# A Minibinder Interface on Lipoate–Protein Ligase

The surface that the binder covers on its target, a lipoate–protein ligase from the TACK group of archaea, is made largely of loops. They present a patch of aromatic rings and a proline, bordered by basic and acidic side chains. The binder, 87 residues long, lays its β-strands across this patch. Every structure and binding outcome described here is computed, and none is measured.

Target sequence: MRTEGQHKARKGLIKVSVDEEGGIIQKAVISGDFFLYPEDSLWFLEKELVGMKLIREELLAKVNDFYKEMGIFSPGVTPEDFVEALLKAA

Starting binder sequence: MSEKIEKLVELAKEKLGDLIEVEVKDNVLAISKGDLVIPVILEENYFNVKIFKDNYVEFKIEFEDGEEAEKKIEEIVEEIKKIIEKQ

Predicted starting complex, target first:
């Protein structure tokens, strides 16, 4: 089942398309208008989300790990903002 | 943080202080006002300035170290100032 959601961060708009089955993410596409550096790192988060349950604490842990592992710099956009967009899409 | 990024931050705060927020991580400076974010990415021999206004525009501003780099820093801040003042 594919659904879409969006979430307004302090300095940007996050759009997410989630294809889920039984509460499990099969595919996630993240887009929108925000700055995130390194810019080509977002595909990695999309891949890391596959197989995850749509549960706030688990999603937040994953996005936080992504931020630490990739050294993400995203002024006005937080890991919680991505989680909110994901949950709104589901 | 590089000396060039430090100079950019100092000059941006001098020219725009009350109007902007400034955030820095490693070689990346972000100058912002409201929803507008203007990143300046320092590479080995150029600045990459990204502006998302009506259309996406990217400027690669090459420099040689020393006096030329400092003039480019001044030019970057002046261009960002013009953009911020139109907001």
């Amino acid at each position: 089942m594919r659904t879409e959601g969006q979430h307004k961060a302090r300095k940007g708009l996050i759009k997410v398309s989630v294809d889920e089955e039984g509460g499990i993410i099969q595919k996630a596409v993240i887009s929108g208008d925000f700055f995130l550096y390194p810019e080509d790192s977002l595909w990695f988060l999309e891949k890391e989300l596959v197989g995850m349950k749509l549960i706030r604490e688990e999603l937040l842990a994953k996005v936080n790990d992504f931020y630490k592992e990739m050294g993400i710099f995203s002024p006005g956009v937080t890991p919680e903002d991505f989680v909110e967009a994901l949950l709104k899409a589901a | 943080m590089s000396e060039k990024i430090e100079k950019l931050v100092e000059l941006a705060k001098e020219k725009l202080g009350d109007l902007i927020e400034v955030e820095v991580k490693d070689n990346v400076l972000a100058i912002s006002k409201g929803d507008l974010v203007i990143p300046v990415i320092l590479e080995e021999n150029y600045f990459n300035v990204k502006i998302f206004k009506d259309n996406y525009v990217e400027f690669k501003i090459e420099f040689e170290d020393g006096e030329e780099a400092e003039k480019k820093i001044e030019e970057i801040v002046e261009e960002i100032k013009k953009i911020i003042e139109k907001q």

In the starting complex, the target's Phe35, Tyr37, Phe73 and Pro75 are covered by the binder's Glu23, Lys25, Val28, Ala30, Pro39 and Ile41. The target's basic residues Lys8, Arg10 and Lys11 face binder Glu21 and Asp35, while target Glu39 pairs with binder Lys50. Each mutant is made from the best design so far and compared with it, and all mutations are in the binder.

## The aromatic patch and its charged border

The first mutant changes proline 39 to glycine in strand 3 and is predicted to bind worse. The proline ring rests against target Phe35, which glycine hardly reaches. Binder Phe52 gains a contact with target Phe34, but this apparently does not make up for the lost nonpolar surface.

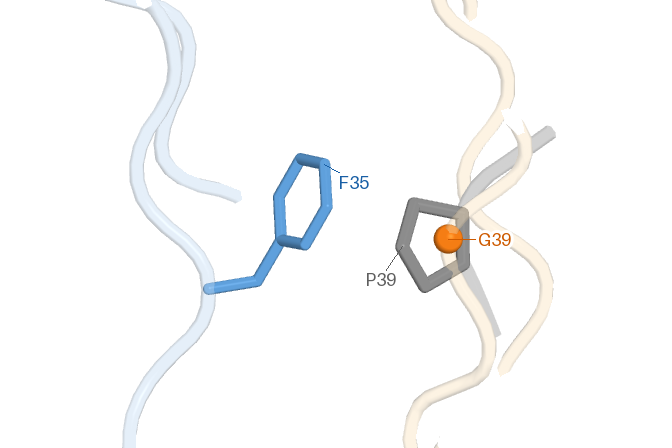
Proline 39 to glycine beside target Phe35, with the old side chain in gray, the new in orange and the target in blue. In every panel, a dashed line is a polar contact in that particular model; the text follows the consensus of the predictions, so the two can differ.

Combining glutamate 21 to lysine, lysine 33 to methionine and valine 37 to threonine, in strands 1 to 3, has a strongly negative predicted effect. The mutant cannot be placed confidently on the target. Beforehand, Glu21 forms salt bridges with target Arg10 and Lys11, Val37 lies against that lysine, and Lys33 grazes it. Charge reversal at position 21 is a plausible cause, though it is not isolated.

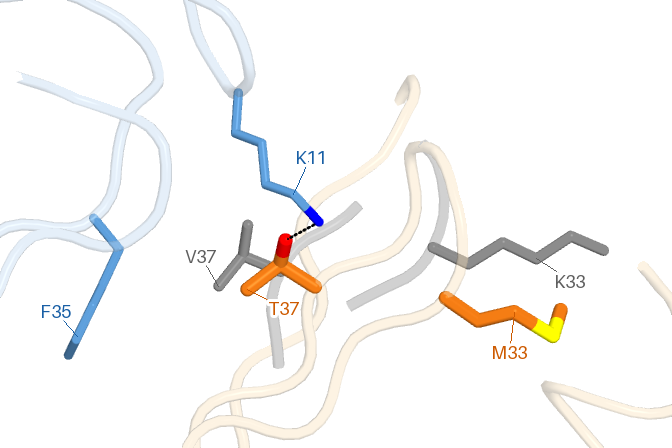
Valine 37 to threonine and lysine 33 to methionine, with target Lys11 and Phe35.

With valine 24 to alanine, aspartate 35 to glutamate and phenylalanine 52 to lysine, the modelled interface improves. In strand 4, Lys52 forms a salt bridge with target Asp33, where phenylalanine had no stable partner. Loop residue 35 keeps its bridge to target Lys8, and position 24 in strand 1 still only brushes target Phe73. The new charge pair may explain the gain, but the effects are not separated. All three mutations are carried forward.

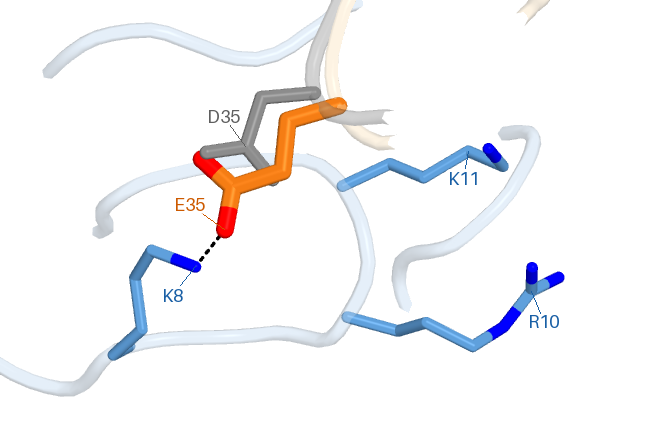
Aspartate 35 to glutamate, with target Lys8, Arg10 and Lys11.

Changing glutamate 21 to alanine is predicted to weaken binding. Both salt bridges, to target Arg10 and Lys11, disappear, and the short alanine finds no lasting contact. This single mutation suggests that a carboxylate here helps to hold the target's basic loop.

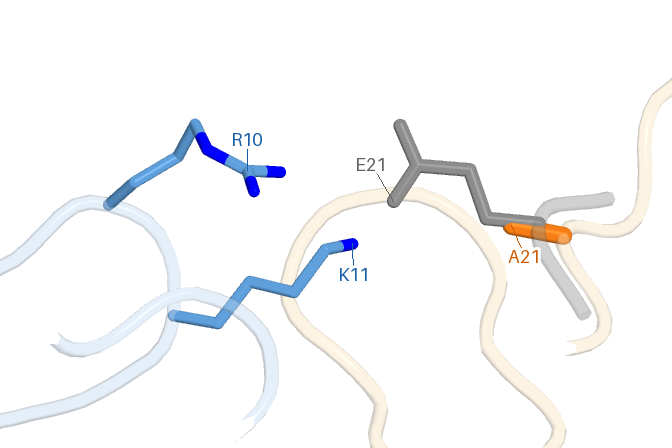
Glutamate 21 to alanine, with target Arg10 and Lys11.

The mutant carrying alanine 24 to valine, isoleucine 41 to methionine, asparagine 45 to aspartate and lysine 52 to phenylalanine is inferior by the score. Position 52 trades its bridge to target Asp33 for packing against target Phe35. In strand 3, Ile41 touches target Phe35 and Tyr37, whereas methionine keeps only the tyrosine. Position 24 remains marginal, and loop position 45 has no steady partner either way. Either lost contact could contribute.

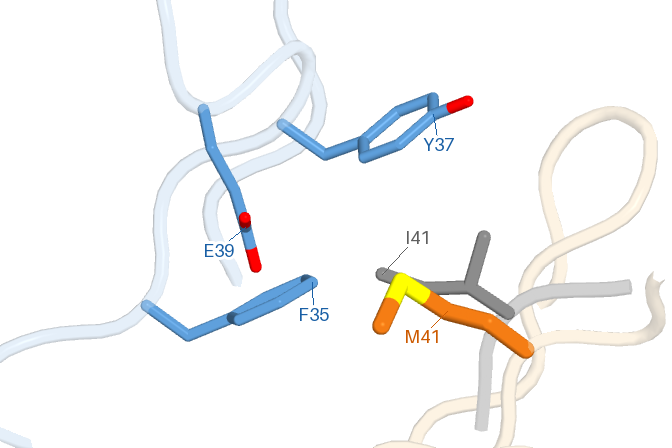
Isoleucine 41 to methionine, with target Phe35, Tyr37 and Glu39.

## The binder's loops and periphery

Mutating glutamate 35 to glutamine leaves predicted binding about the same. The salt bridge to target Lys8 gives way to a hydrogen bond with the backbone of target Arg10, so one polar interaction seems to substitute for another. The best design so far retains Glu35.

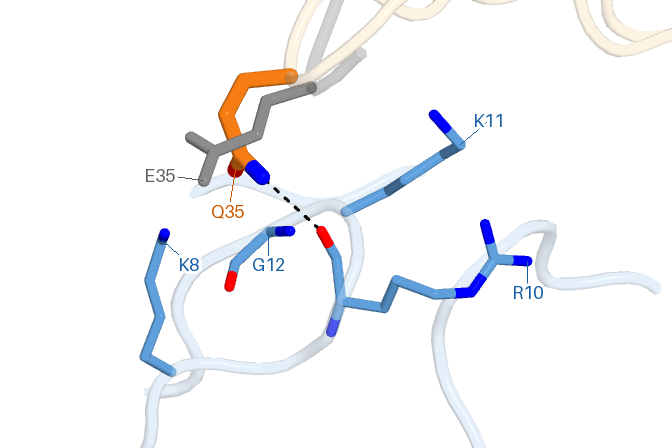
Glutamate 35 to glutamine, with target Lys8, Arg10, Lys11 and Gly12.

When alanine 24 to tyrosine, asparagine 27 to methionine, glycine 34 to glutamine and isoleucine 41 to methionine are combined, the modelled interface deteriorates sharply. No reliable arrangement emerges, so the new contacts are unknown. In the parent, the backbone of loop residue Gly34 hydrogen-bonds to target Lys11, Ile41 meets target Phe35 and Tyr37, and the other two positions make only glancing contact. Added bulk or the loss of glycine's backbone freedom could be responsible.

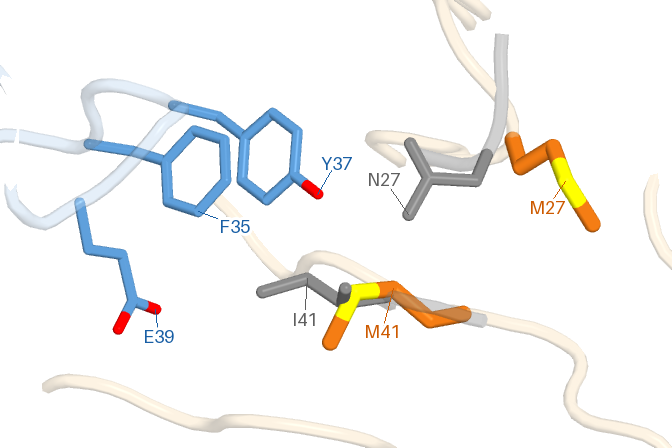
Isoleucine 41 to methionine and asparagine 27 to methionine, with target Phe35, Tyr37 and Glu39.

For glutamate 62 to proline, in strand 5, the predicted effect is positive. Neither residue makes steady contact with the target, so the contacts do not explain the result. Pro62 joins the best design so far.

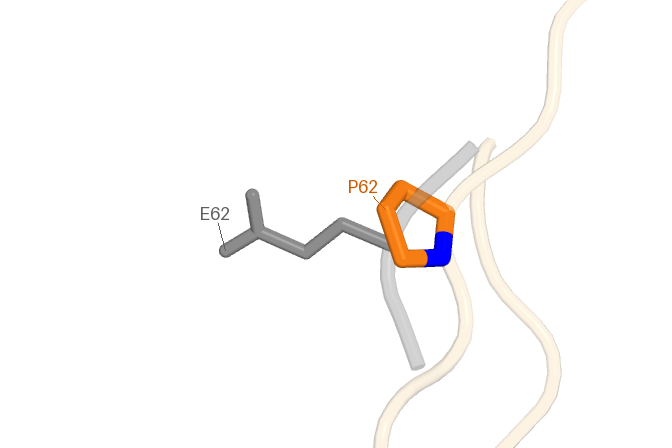
Glutamate 62 to proline, with no target residue near enough to be drawn.

## The strands across the patch and their polar edges

A mutant with glutamate 23 to methionine, alanine 24 to serine and isoleucine 41 to arginine is predicted to bind far worse. Its position on the target is uncertain. Before the change, Glu23 in strand 1 lies along target Phe73 and Pro75, Ala24 skims the same phenylalanine, and Ile41 meets target Tyr37. A long, charged arginine may fit poorly in that nonpolar site, although the other mutations may share the blame.

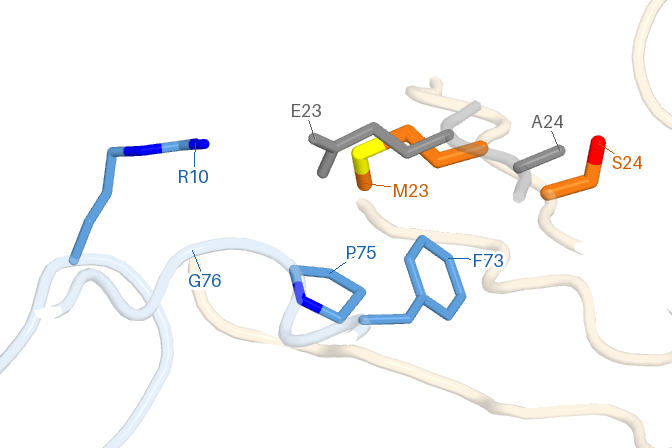
Glutamate 23 to methionine and alanine 24 to serine, with target Arg10, Phe73, Pro75 and Gly76.

Together, leucine 29 to alanine, proline 39 to glycine and lysine 52 to isoleucine have an essentially neutral predicted effect. Glycine again nearly loses target Phe35, and position 29 in strand 2 stays at the fringe of target Phe73. Ile52 replaces the salt bridge with packing against target Asp33, Phe34 and Phe35, while binder Ile41 and Lys50 also gain contact with Phe35. This extra packing may offset the losses. The mutant is not adopted.

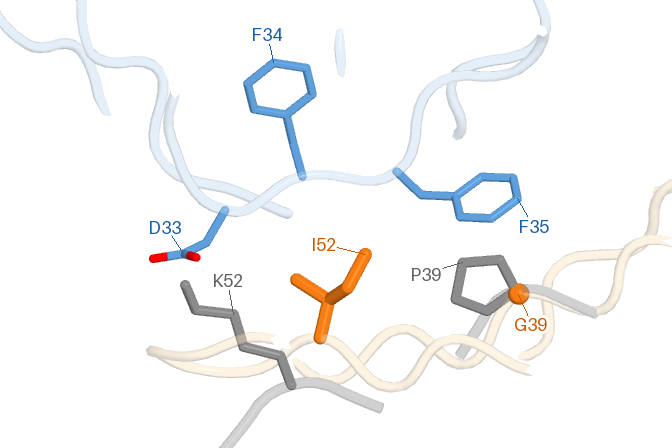
Lysine 52 to isoleucine and proline 39 to glycine, with target Asp33, Phe34 and Phe35 and the old binder overlaid on the new pose.

Glutamate 35 to leucine, lysine 50 to glutamate and tyrosine 56 to aspartate are jointly predicted to weaken binding greatly. Leucine loses the bridge to target Lys8 and only grazes target Arg10 and Lys11. In strand 4, position 50 turns from a salt-bridge partner of target Glu39 into a neighbouring like charge. Position 56 in strand 5 loses a faint contact with target Phe34. Poorer charge complementarity is the likely reason.

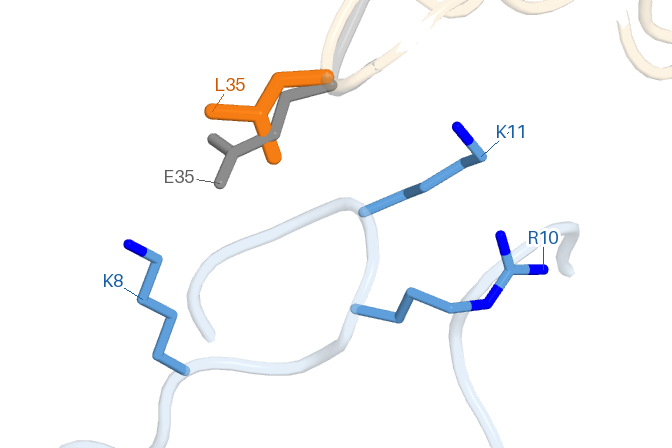
Glutamate 35 to leucine, with target Lys8, Arg10 and Lys11.

The next mutant combines glutamate 21 to leucine, lysine 33 to glycine, glutamate 35 to asparagine and lysine 50 to methionine, and is far inferior by the score. It yields no trustworthy model of the complex. The mutations remove the charged partners of target Lys8, Arg10, Lys11 and Glu39 at once, which may be more than the interface tolerates, but no single change can be blamed.

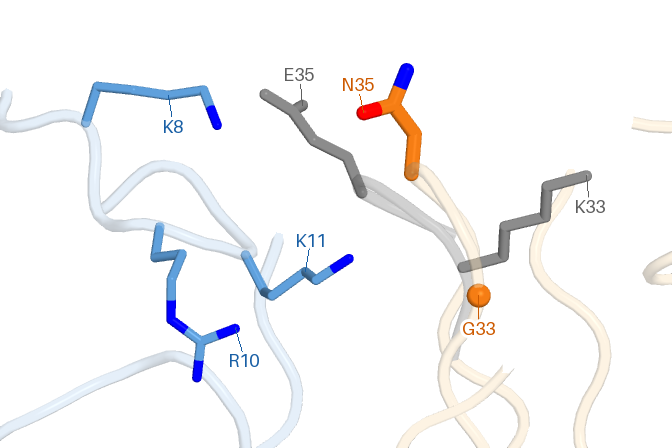
Glutamate 35 to asparagine and lysine 33 to glycine, with target Lys8, Arg10 and Lys11.

On changing alanine 30 to leucine in strand 2, the modelled interface deteriorates severely. Alanine fits against target Phe73 and Pro75, whereas leucine meets Phe35 and Pro75. Binder Gly34 also loses its hydrogen bond to target Lys11, and binder Val37 its packing there. The larger side chain probably acts as a wedge, keeping the sheet from seating closely.

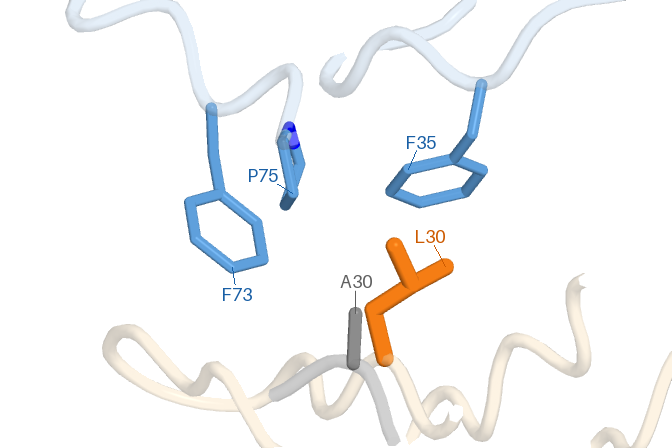
Alanine 30 to leucine, with target Phe35, Phe73 and Pro75.

The combination of lysine 4 to glutamate, lysine 25 to glutamine, leucine 29 to alanine and lysine 50 to methionine is predicted to strengthen binding. Met50 gives up the bridge to target Glu39 and settles against target Phe35, whose ring suits a flexible, nonpolar neighbour. In strand 1, Gln25 preserves the hydrogen bond to the backbone of target Gly71 and the contact with target Phe73. Ala29 remains peripheral, and position 4 in helix 1 has no stable target contact. The methionine may help, but it is not tested alone. All four mutations are kept.

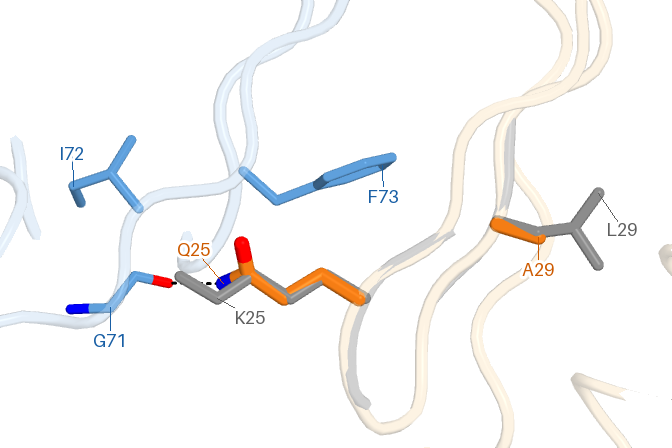
Lysine 25 to glutamine and leucine 29 to alanine, with target Gly71, Ile72 and Phe73.

## Around target Phe35

Made alone, lysine 52 to isoleucine has a negative predicted effect. The salt bridge to target Asp33 is lost, while binder Ile52 and Ile41 both gain contact with target Phe35. With binder Met50 already on that ring, further packing seems to be worth less than the charge pair.

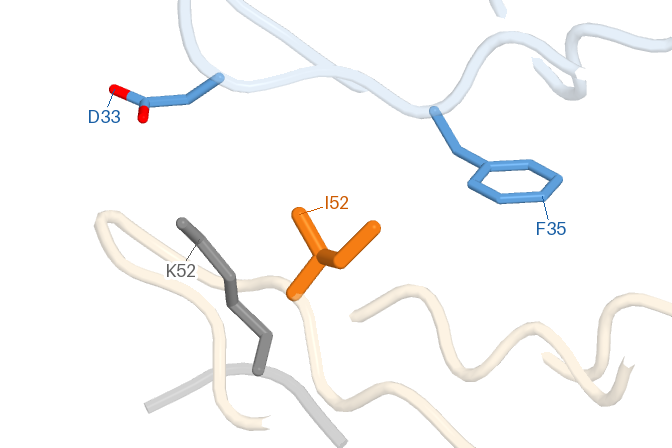
Lysine 52 to isoleucine, with target Asp33 and Phe35.

Proline 39 to glycine, now introduced into the best design so far, gives a mutant predicted to bind worse. Its contact with target Phe35 dwindles, although binder Val37 now reaches the ring. Binder Asn27 loses a hydrogen bond to target Tyr37, binder Lys52 loses its bridge to target Asp33, and binder Glu58 no longer lies near the like charge of target Glu39. These scattered changes suggest that proline also helps to position the sheet.

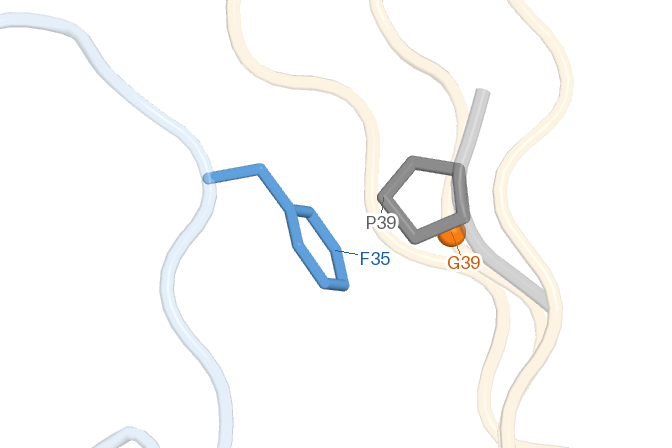
Proline 39 to glycine, with target Phe35.

## The interface as a whole

The best design overall is predicted to bind far better than the start. It carries Glu4, Ala24, Gln25, Ala29, Glu35, Met50, Lys52 and Pro62, and its interface is modelled with confidence.

Final binder sequence: MSEEIEKLVELAKEKLGDLIEVEAQDNVAAISKGELVIPVILEENYFNVMIKKDNYVEFKIPFEDGEEAEKKIEEIVEEIKKIIEKQ

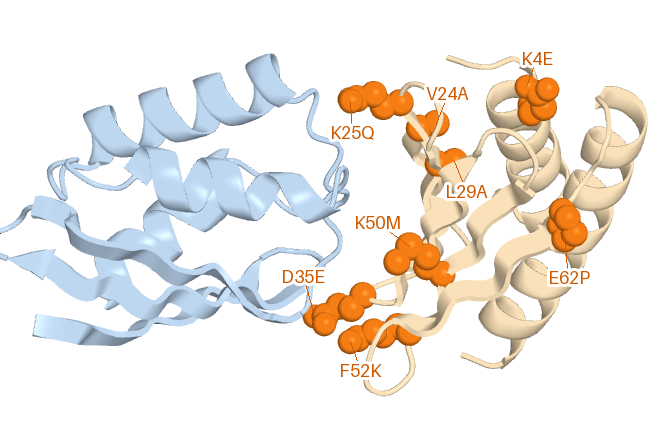
The final complex, with the target in pale blue, the binder in pale orange and side chains that differ from the start as orange spheres.

The predictions favor a close-fitting, mostly nonpolar cover for the target's aromatic patch: a small alanine at binder position 30, proline at 39, and hydrophobic side chains such as Val28, Ile41 and Met50. Around these, binder Glu23 lies along target Phe73 and Pro75, while binder Gln25, Asn27 and the Gly34 backbone supply hydrogen bonds. Of these positions, only 30 and 39 are tested singly.

At the border, the predictions favor an acid at binder position 21 for target Arg10 and Lys11, a lysine at 52 for target Asp33, and a polar residue at 35, where glutamate and glutamine do about equally well. They argue against bulk at 30, uncompensated glycine at 39 and the removal of several salt bridges at once. Less certainly, because the evidence comes from combined mutations, they disfavor a base at 21 or 41 and an acid at 50.